User: I'm looking at the surface of a winged helix-turn-helix transcriptional regulator from the TACK group of archaea. The patch a binder covers here draws on helices, strands and loops, and it sets leucines, glycines and alanines beside many positively charged lysines and arginines. The binder is an antibody Fv, heavy chain H: and light chain L:. The starting sequences are below. What holds the two together?
Target: MPCGRRSTRKEKPVEGGKEGAKLDDLSKKILDTMKKLGKPVKCGDIAKELGVPVQQVTGKMRSLMKSGLVKKGEGGTYTLA
Starting binder: VH: QVQLVQSGAEVKKPGASVKVSCKASGYTFDNFWMHWVRQAPGQGLEWMGTIFPGVDIINYAQKFQGRVSMTRDTSTSTVYMELSSLRYEDTAVYYCARAVVYDDDDDDTPAQVTLDYWGQGTLVTVSS VL: QSVLTQPASVSGSPGQSITISCTGTSSDVGYGGYFSWYQQHPGKAPKLMIYEDSKRASGVSSRFSGSKSGNTASLTISGLQAEDEADYYCFSSVDVSNVVFGGGTKLTVL

Modelled complex:
């Protein structure tokens, strides 16, 4: 599944850019999974590997990108930074 | 208060390796990128690469690819930079610097990288 | 490797204003990125002055201001003081690993 989120929806920036990337357990598992897969992947691929609903993965991607840990690839894929 | 304390000065011969440490305190070590920057005598700042200690994500500047290795020890909140096959032109002060990475928009906007705290620097001299 | 071009030196008298320029030489660096500025006194580590093109770091005097137009960032120091004599580096970032420093500018206060 592609990791598309509506790009026009805005959220307030994470306060605590000075506090760094506050990663919860799911975010760490997403990053570890992306490391293991080692290629551009869609949120569906990550969700399948983790055994979680894809919506949980898509819900984390914005914060992971804002922390500089994930970047967009082509075709709705993501890579580690 | 954030502090980055680096290991002491080193003198090495050409062809040797050097490993510089940077011990962090006063913040959550795992949550911030750590960058390495060097400065040859009388010269400018040169970016060498970065590591994210929490997940061990590492990127090296192309110039140093193959000669630089960055590692970390989360139990001691310490990052290491090792530079191998040393040459005379590797004589420099080596700095670690904590990065704040910040994005104010999710529309493919590039991330702001800011080096807000720096170590005191480690002089590495390559001399025969 | 991408290059950010700064003048090698600038000078000013106490009380004057000066501006240090920083221009990207490729379409990737300096165009789509954010600039920050670092001050370095002799023998000391660099200190963050300006980030996100124009925001002052905590504790930095309002005499320091930053701006960007196209691929050129500018650092302006008003009311020059002797302690402003230092080297100044611009830094451009596009992502966490696509970053570069300018060559540095030596500011002399005469």

Expert: Mostly the heavy chain. In CDR-H1, H:N31 and H:F32 lie along the target's loop from K18 to A21, while H:W33 packs on target G68 and L69 and its side chain hydrogen-bonds to the backbone of target S67. In CDR-H2, H:F52 packs on target A21, L23 and L69, H:V55 packs on target L31, and H:N59 reaches the backbone of target A81. CDR-H3 spreads over target S7, P13, G17, S67 and K72. Numbering runs sequentially along each chain, not by an antibody scheme. All of this is modelled: both the structures and the shifts in binding are computed, and none has been measured.

User: The first candidate carries two mutations, H:V55P in CDR-H2 and H:D105Q in CDR-H3. How does it do?

Expert: H:V55 packs on target L31, and its backbone hydrogen-bonds to target K35. H:D105 only grazes target K10 and R62. The candidate is far inferior by the score, so the starting design remains the working design. The model finds no placement it trusts, so there are no new contacts to read. Proline stiffens a backbone, which may disturb the loop that meets K35, but the pair was not separated.

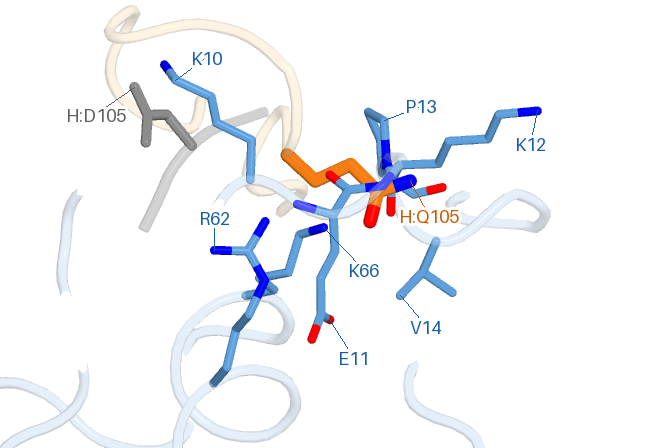
H:V55P/H:D105Q candidate, close-up of H:D105Q laid onto the earlier pose, with the old side chain gray, the new one orange and target residues including K10, P13 and R62 blue. Here and below, any dashes link polar atoms that lie close in one sampled model; the text counts only contacts that most of the models share.

User: Next, H:F32S with H:V101I. One shrinks an aromatic, the other enlarges an aliphatic side chain.

Expert: H:F32 packs on target K18, E19 and G20, and H:V101 packs on target S67. The candidate performs on a par with the working design in silico and is not carried forward. Serine keeps only light contact with target E19 and G20, and H:N31 loses its packing on target A21, while isoleucine still covers S67. The lost aromatic contact has no visible price here. The slightly larger isoleucine might compensate, though the contacts don't show it.

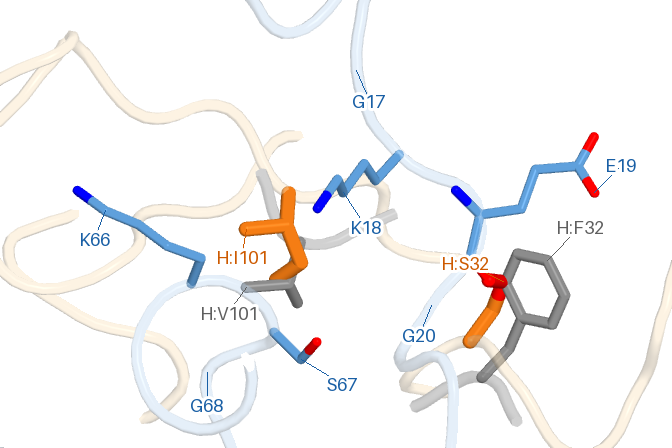
H:F32S and H:V101I beside target K18, E19, G20 and S67.

User: What about H:D104M in CDR-H3 together with L:V96S in CDR-L3?

Expert: H:D104 has no steady contact with the target, and L:V96 just brushes target G68 and A81. Even so, the pair is predicted to weaken binding severely, and the working design stays unchanged. No reliable pose emerges. Such modest starting contacts don't explain so large a drop, and nothing here says which mutation is responsible.

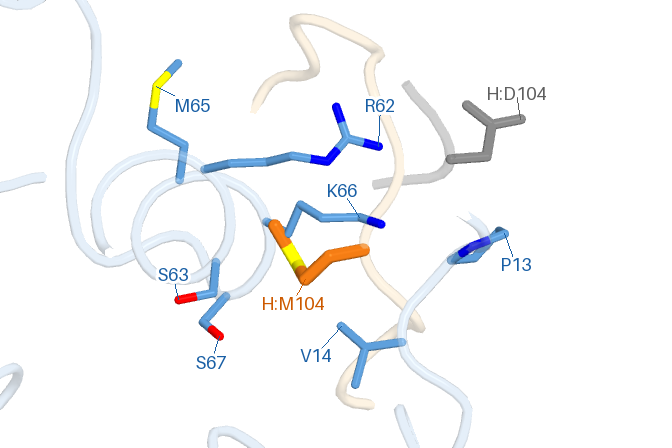
H:D104M laid onto the earlier pose, near target P13, R62 and K66.

User: Then two small changes at the base of CDR-H3: H:A99S and H:V100I.

Expert: H:A99 makes no steady contact, and H:V100 packs on target G17. The predicted binding is essentially unchanged, so the working design stands. H:S99 still has no lasting contact, and H:I100 touches G17 only lightly. Both replacements are close in size to the originals, which may be why so little changes.

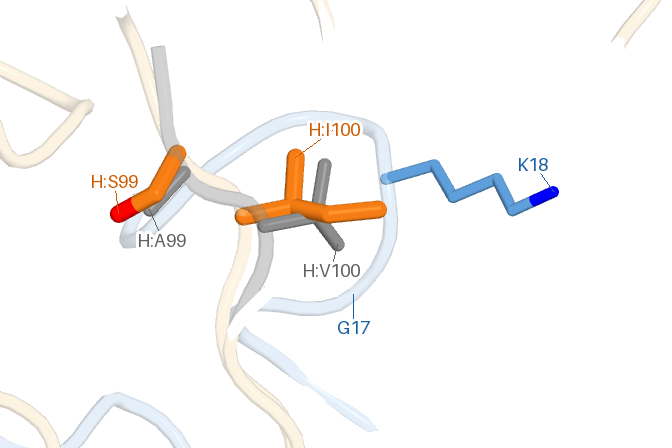
H:A99S and H:V100I near target G17 and K18.

User: How about H:R98H and H:D106M, both in CDR-H3? The second removes a negative charge facing a very basic target.

Expert: H:R98 has no steady contact, while H:D106 lightly touches target R6, S7 and K72. By the score, the candidate neither gains nor loses, and the working design is kept. H:H98 remains uninvolved, and H:M106 shifts to faint contact with target R9 and R62. The aspartate's charge was probably not doing much, since it formed no salt bridge.

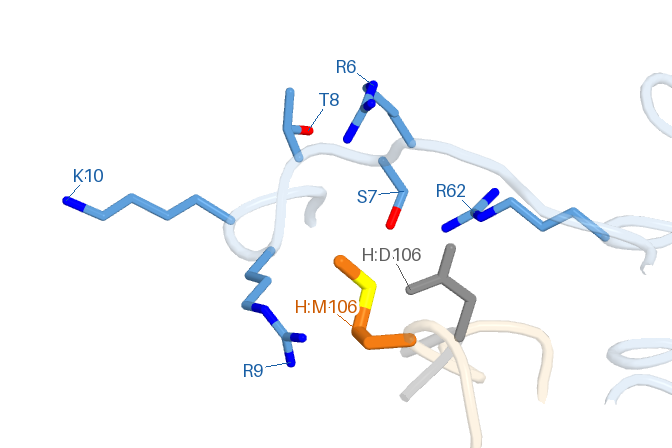
H:D106M near target R6, S7, R9 and R62.

User: Now H:V101Y with H:D107H.

Expert: H:V101 packs on target S67, and H:D107 packs on target S7. The candidate matches the working design in silico but does not replace it. H:Y101 still packs on S67, H:H107 loses its steady contact, and the side chain of H:N31 picks up a hydrogen bond to the backbone of target A21. That new bond may offset the lost packing on S7.

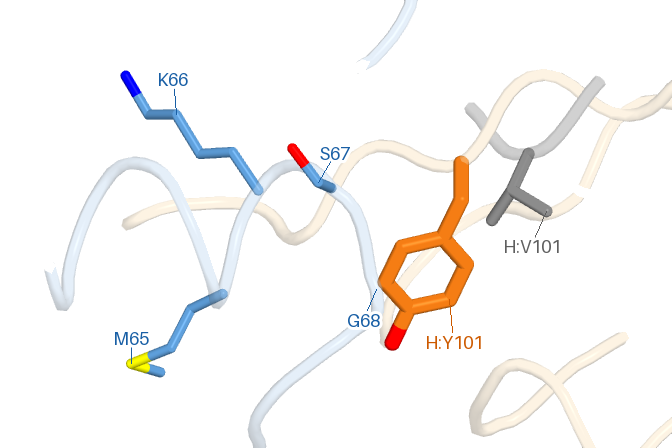
H:V101Y beside target K66, S67 and G68.

User: The next candidate moves to larger contacts: H:W33Y in CDR-H1 and H:N59K in CDR-H2.

Expert: H:W33 packs on target G68 and L69 and bonds through its side chain to the S67 backbone. H:N59 does the same kind of job at the backbone of target A81. Together the mutations are predicted to destabilize the complex greatly, and the working design is retained. The new pose can't be trusted. Tyrosine offers less aromatic surface than tryptophan, and lysine is longer and charged, so either could be at fault.

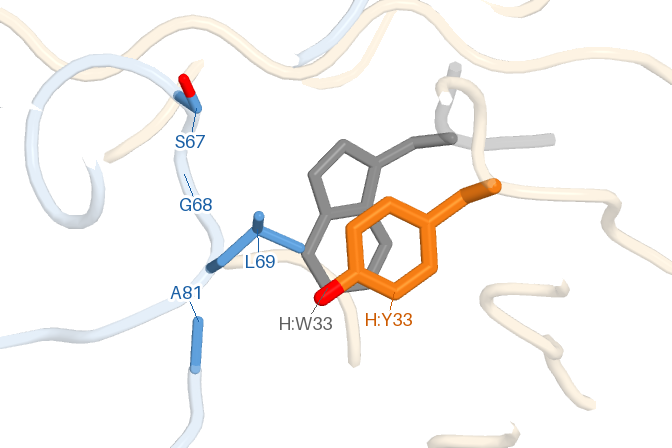
H:W33Y near target S67, G68, L69 and A81.

User: Suppose H:W33 becomes histidine instead, H:W33H, alongside H:D104Y?

Expert: The tryptophan's contacts are the same as before, and H:D104 still has no steady partner. This candidate also underperforms badly in silico, leaving the working design in place. Again the model gives no dependable arrangement. Histidine is smaller and more polar than tryptophan, a likely poor match for target L69, although H:D104Y may contribute.

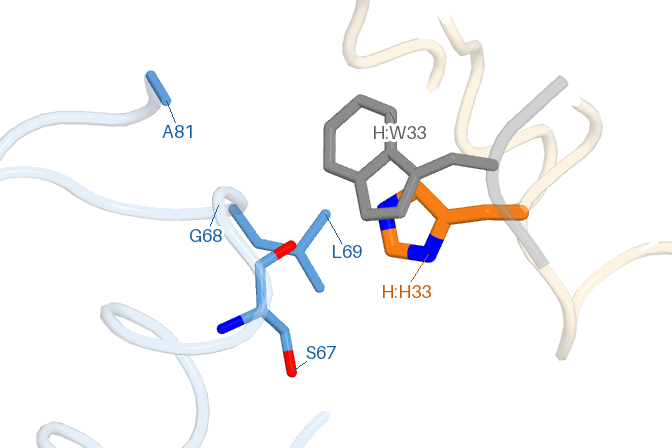
H:W33H near target S67, G68, L69 and A81.

User: What if CDR-H3 gains a large aromatic, with H:D105W and H:D107Q?

Expert: H:D105 makes slight contact with target K10 and R62, and H:D107 packs on target S7. The result is a predicted tie, so nothing is carried forward. H:W105 now packs on target R62 and K66, while H:Q107 loses steady contact. The broad new aromatic contact may simply balance what is lost at S7.

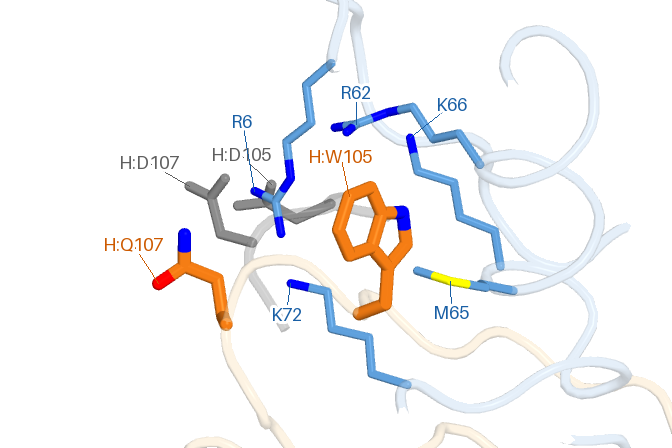
H:D105W and H:D107Q near target R62, K66 and K72.

User: Next come H:N59G in CDR-H2 and H:D106Y in CDR-H3.

Expert: H:N59 holds the backbone of target A81 through its side chain, and H:D106 makes light contact with target R6, S7 and K72. The candidate is inferior by a wide margin in the score, and the working design does not change. No confident geometry is available. Glycine has no side chain with which to keep the bond to A81, a plausible cause, but H:D106Y came with it.

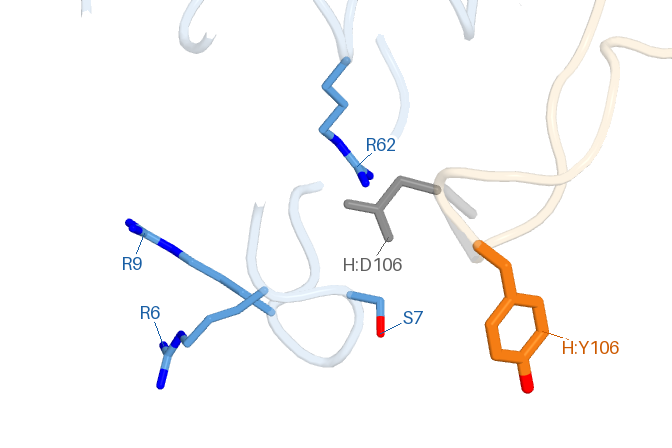
H:D106Y laid onto the earlier pose, near target R6, S7, R9 and R62.

User: And H:N31D in CDR-H1 with H:I57L in CDR-H2?

Expert: H:N31 packs on target G20 and A21 and shares a backbone-to-backbone hydrogen bond with A21. H:I57 lightly touches target L69, L80 and A81. This candidate is predicted to strengthen binding and becomes the working design, carrying both mutations. H:D31 keeps the backbone bond and its packing on G20, H:L57 packs on L80, and in CDR-H3 H:V100 adds packing on target K18 and H:Y102 on target G17. Leucine meeting leucine is a sensible apolar match, but the pair can't be credited separately.

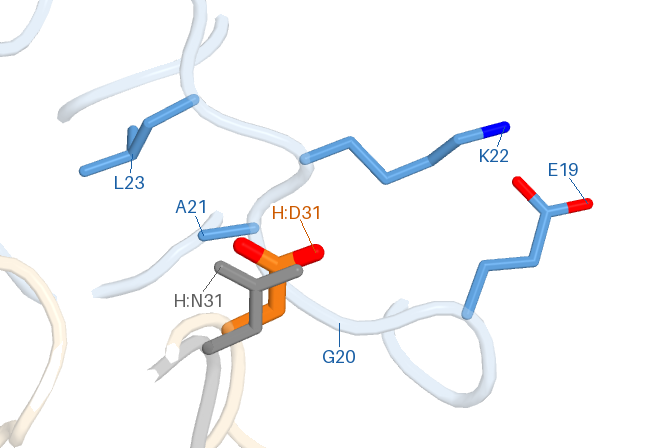
H:N31D beside target G20 and A21.

User: Starting from that new working design, try H:F52Y with H:D106N.

Expert: H:F52 packs on target A21, L23 and L69, and H:D106 now barely meets target R62. The predicted binding falls sharply, so the working design is kept. H:Y52 still packs on L23 and L69, and its side chain bonds to the A21 backbone, but the whole pose shifts. H:D107 gains a salt bridge with R62, while H:Y102 loses G17 and H:D103 loses its backbone bond with target K66. Tyrosine's added polarity may suit this apolar pocket poorly.

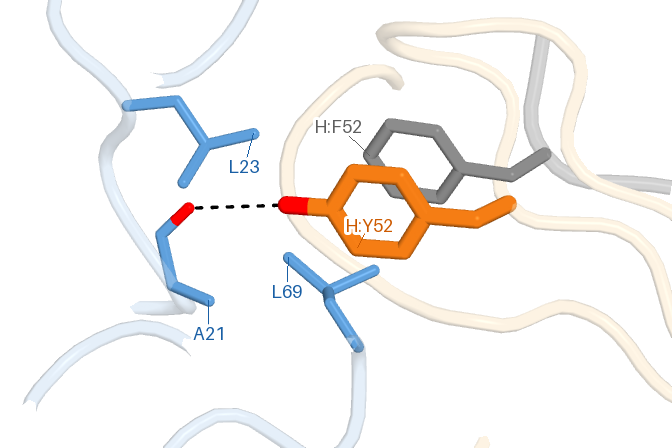
H:F52Y beside target A21, L23 and L69.

User: H:W33Y returns, this time with H:D106S.

Expert: H:W33 makes its usual contacts with target S67, G68 and L69, and H:D106 makes only faint contact with R62. The candidate is inferior by the score, clearly though not drastically, and the working design holds. H:Y33 still packs on G68 and L69, but its side chain now bonds to the backbone of G68 instead of S67. H:D107 gains a salt bridge with R62 and L:V96 packs on G68, yet H:Y102 loses G17 and H:D103 loses its backbone bond with K66. The smaller aromatic ring may be a weaker fit.

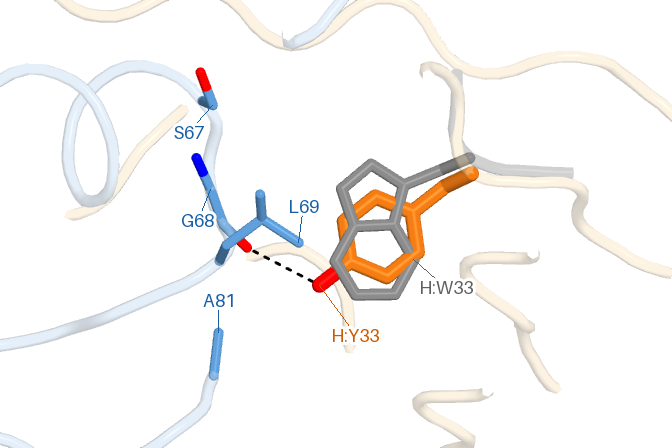
H:W33Y near target S67, G68, L69 and A81.

User: What about H:D30E in CDR-H1 with H:D106N?

Expert: H:D30 brushes target K28, and H:D106 brushes R62. There is no meaningful predicted change, so the working design carries on as it was. H:E30 forms a salt bridge with K28, probably helped by its longer side chain, while H:N106 has no steady contact. Even a well-matched charge pair brings no visible benefit here.

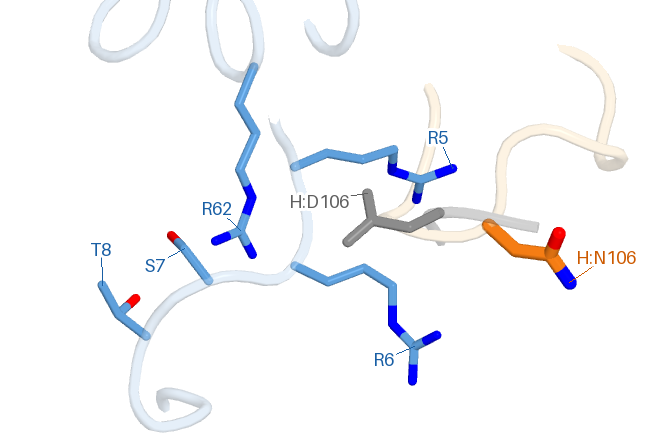
H:D106N near target R6, S7 and R62.

User: Then H:F52R, again with H:D106N.

Expert: H:F52 fills the site beside A21, L23 and L69, and H:D106 barely reaches R62. The complex is predicted to be heavily destabilized, and the working design remains. No pose is reliable enough to describe. A charged arginine is probably a poor replacement for phenylalanine among apolar side chains.

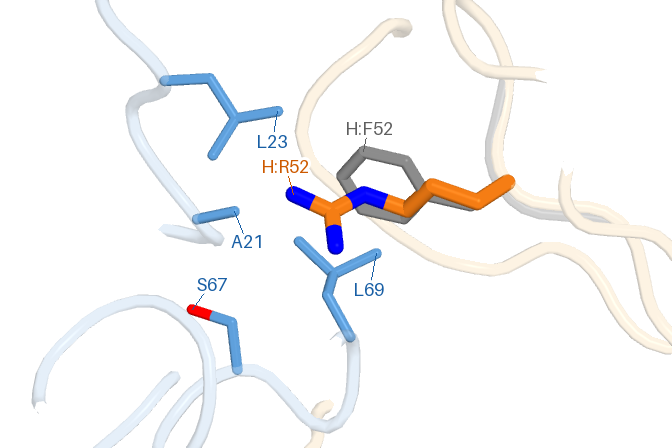
H:F52R laid onto the earlier pose, near target A21, L23 and L69.

User: Two more in CDR-H3: H:D103A and H:A111P.

Expert: H:D103 packs on target K66 and shares a backbone-to-backbone hydrogen bond with it, and H:A111 has no steady contact. The candidate outperforms the working design in silico and takes its place, with both mutations carried forward. H:A103 keeps both contacts with K66, and H:P111 lightly touches target M65, K66 and G68. These small differences hardly explain the gain, and the two mutations were not tested apart.

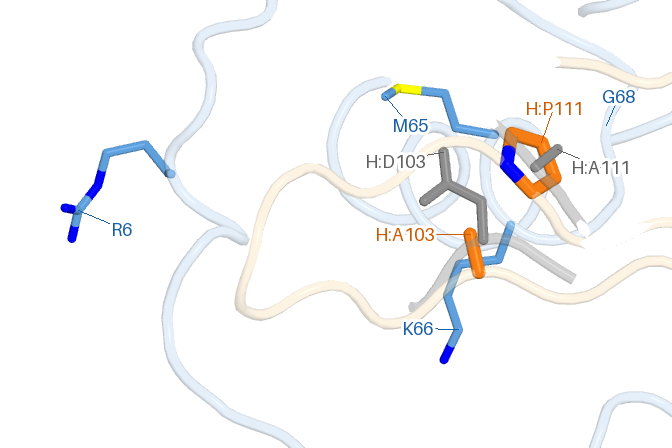
H:D103A and H:A111P near target M65, K66 and G68.

User: Now H:D104S with L:G33N, the latter in CDR-L1.

Expert: Neither original residue has a steady contact. The candidate scores level with the working design, which is therefore unchanged. H:S104 grazes target P13 and K66, and L:N33 stays uninvolved. H:V101 gains a backbone-to-backbone hydrogen bond with G17, while H:A103 loses the one with K66. One bond appearing as another goes may account for the balance.

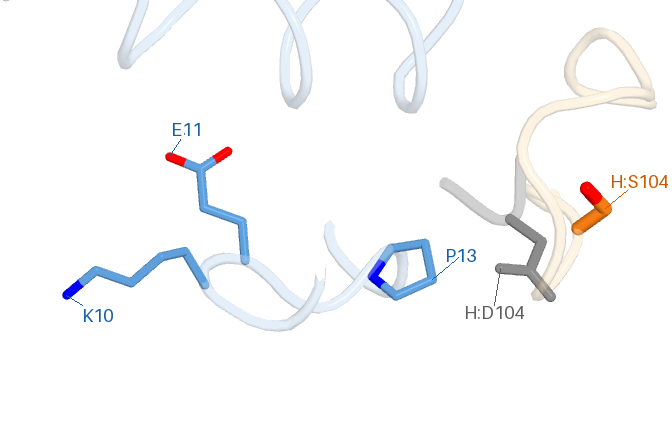
H:D104S near target K10, E11 and P13.

User: And H:F32Y with H:D105S?

Expert: H:F32 packs on target K18, E19 and G20, and in the working design H:D105 packs on S7. The pair is predicted to weaken binding, a plain loss, so the working design is not replaced. H:Y32 drops K18 but bonds through its side chain to the G20 backbone. H:S105 has no steady contact, and H:W33 loses its packing on G68. Less packing overall may outweigh the new bond.

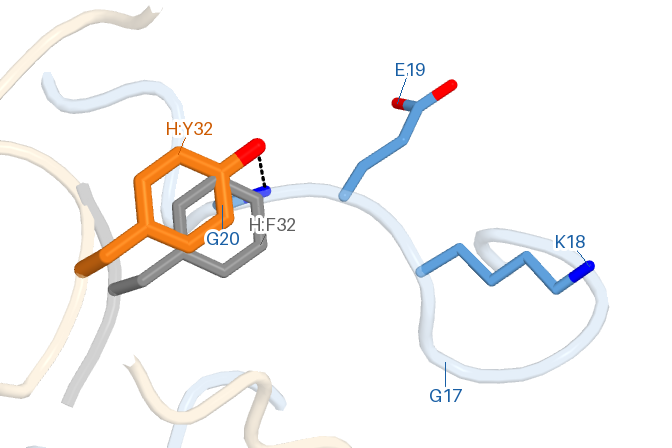
H:F32Y beside target K18, E19 and G20.

User: Which design ends up best?

Expert: The best is the working design with H:N31D, H:I57L, H:D103A and H:A111P. It is far superior to the starting design by the score, though its modelled interface earns only moderate confidence.
Best design: VH: QVQLVQSGAEVKKPGASVKVSCKASGYTFDDFWMHWVRQAPGQGLEWMGTIFPGVDLINYAQKFQGRVSMTRDTSTSTVYMELSSLRYEDTAVYYCARAVVYADDDDDTPPQVTLDYWGQGTLVTVSS VL: QSVLTQPASVSGSPGQSITISCTGTSSDVGYGGYFSWYQQHPGKAPKLMIYEDSKRASGVSSRFSGSKSGNTASLTISGLQAEDEADYYCFSSVDVSNVVFGGGTKLTVL

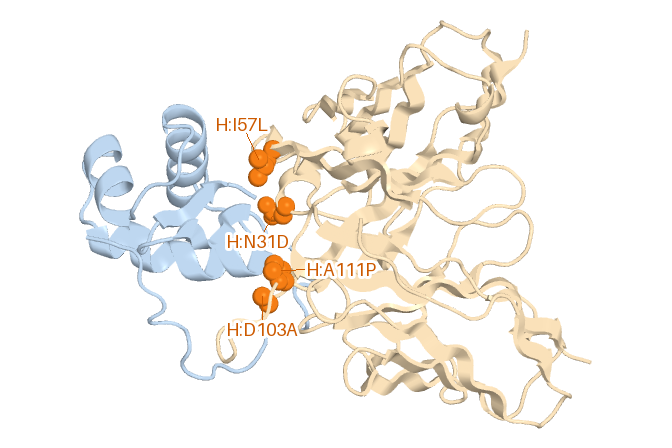
The whole final complex, with the target pale blue, the binder pale orange and the four changed side chains, H:N31D, H:I57L, H:D103A and H:A111P, as orange spheres.

User: So what does this target want from a binder?

Expert: The predictions favor a large aromatic anchor at H:33. Tryptophan packs on target G68 and L69 and bonds to the S67 backbone, and every candidate that replaced it with tyrosine or histidine lost ground, though always with a second mutation present. At H:52 they favor phenylalanine against A21, L23 and L69. Tyrosine and arginine both fared far worse there, and the accompanying H:D106N was neutral when paired with H:D30E, which points to position 52.

At the edge of CDR-H2, leucine at H:57 suits target L80, and asparagine at H:59 suits the A81 backbone. Lysine and glycine at H:59 both appeared in heavily losing pairs, so keeping asparagine is prudent but unproven. Proline at H:55 is best avoided for the same reason, given the backbone bond to K35.

Other positions look more forgiving. H:32 held level as serine beside H:V101I but lost as tyrosine beside H:D105S, so its need for an aromatic is unsettled. H:101 accepts valine, isoleucine or tyrosine over S67. Acidic residues in CDR-H3 are not automatically useful against this basic surface: H:106 tolerates methionine or asparagine in some pairs, and alanine at H:103 is part of a winning one. H:104 is harder to read, since serine was neutral while methionine and tyrosine sat in losing pairs.

The broad lesson is to protect the apolar and aromatic contacts around L23, L69 and L80 and the bonds to the target's backbone first, and to expect less from adding charge alone.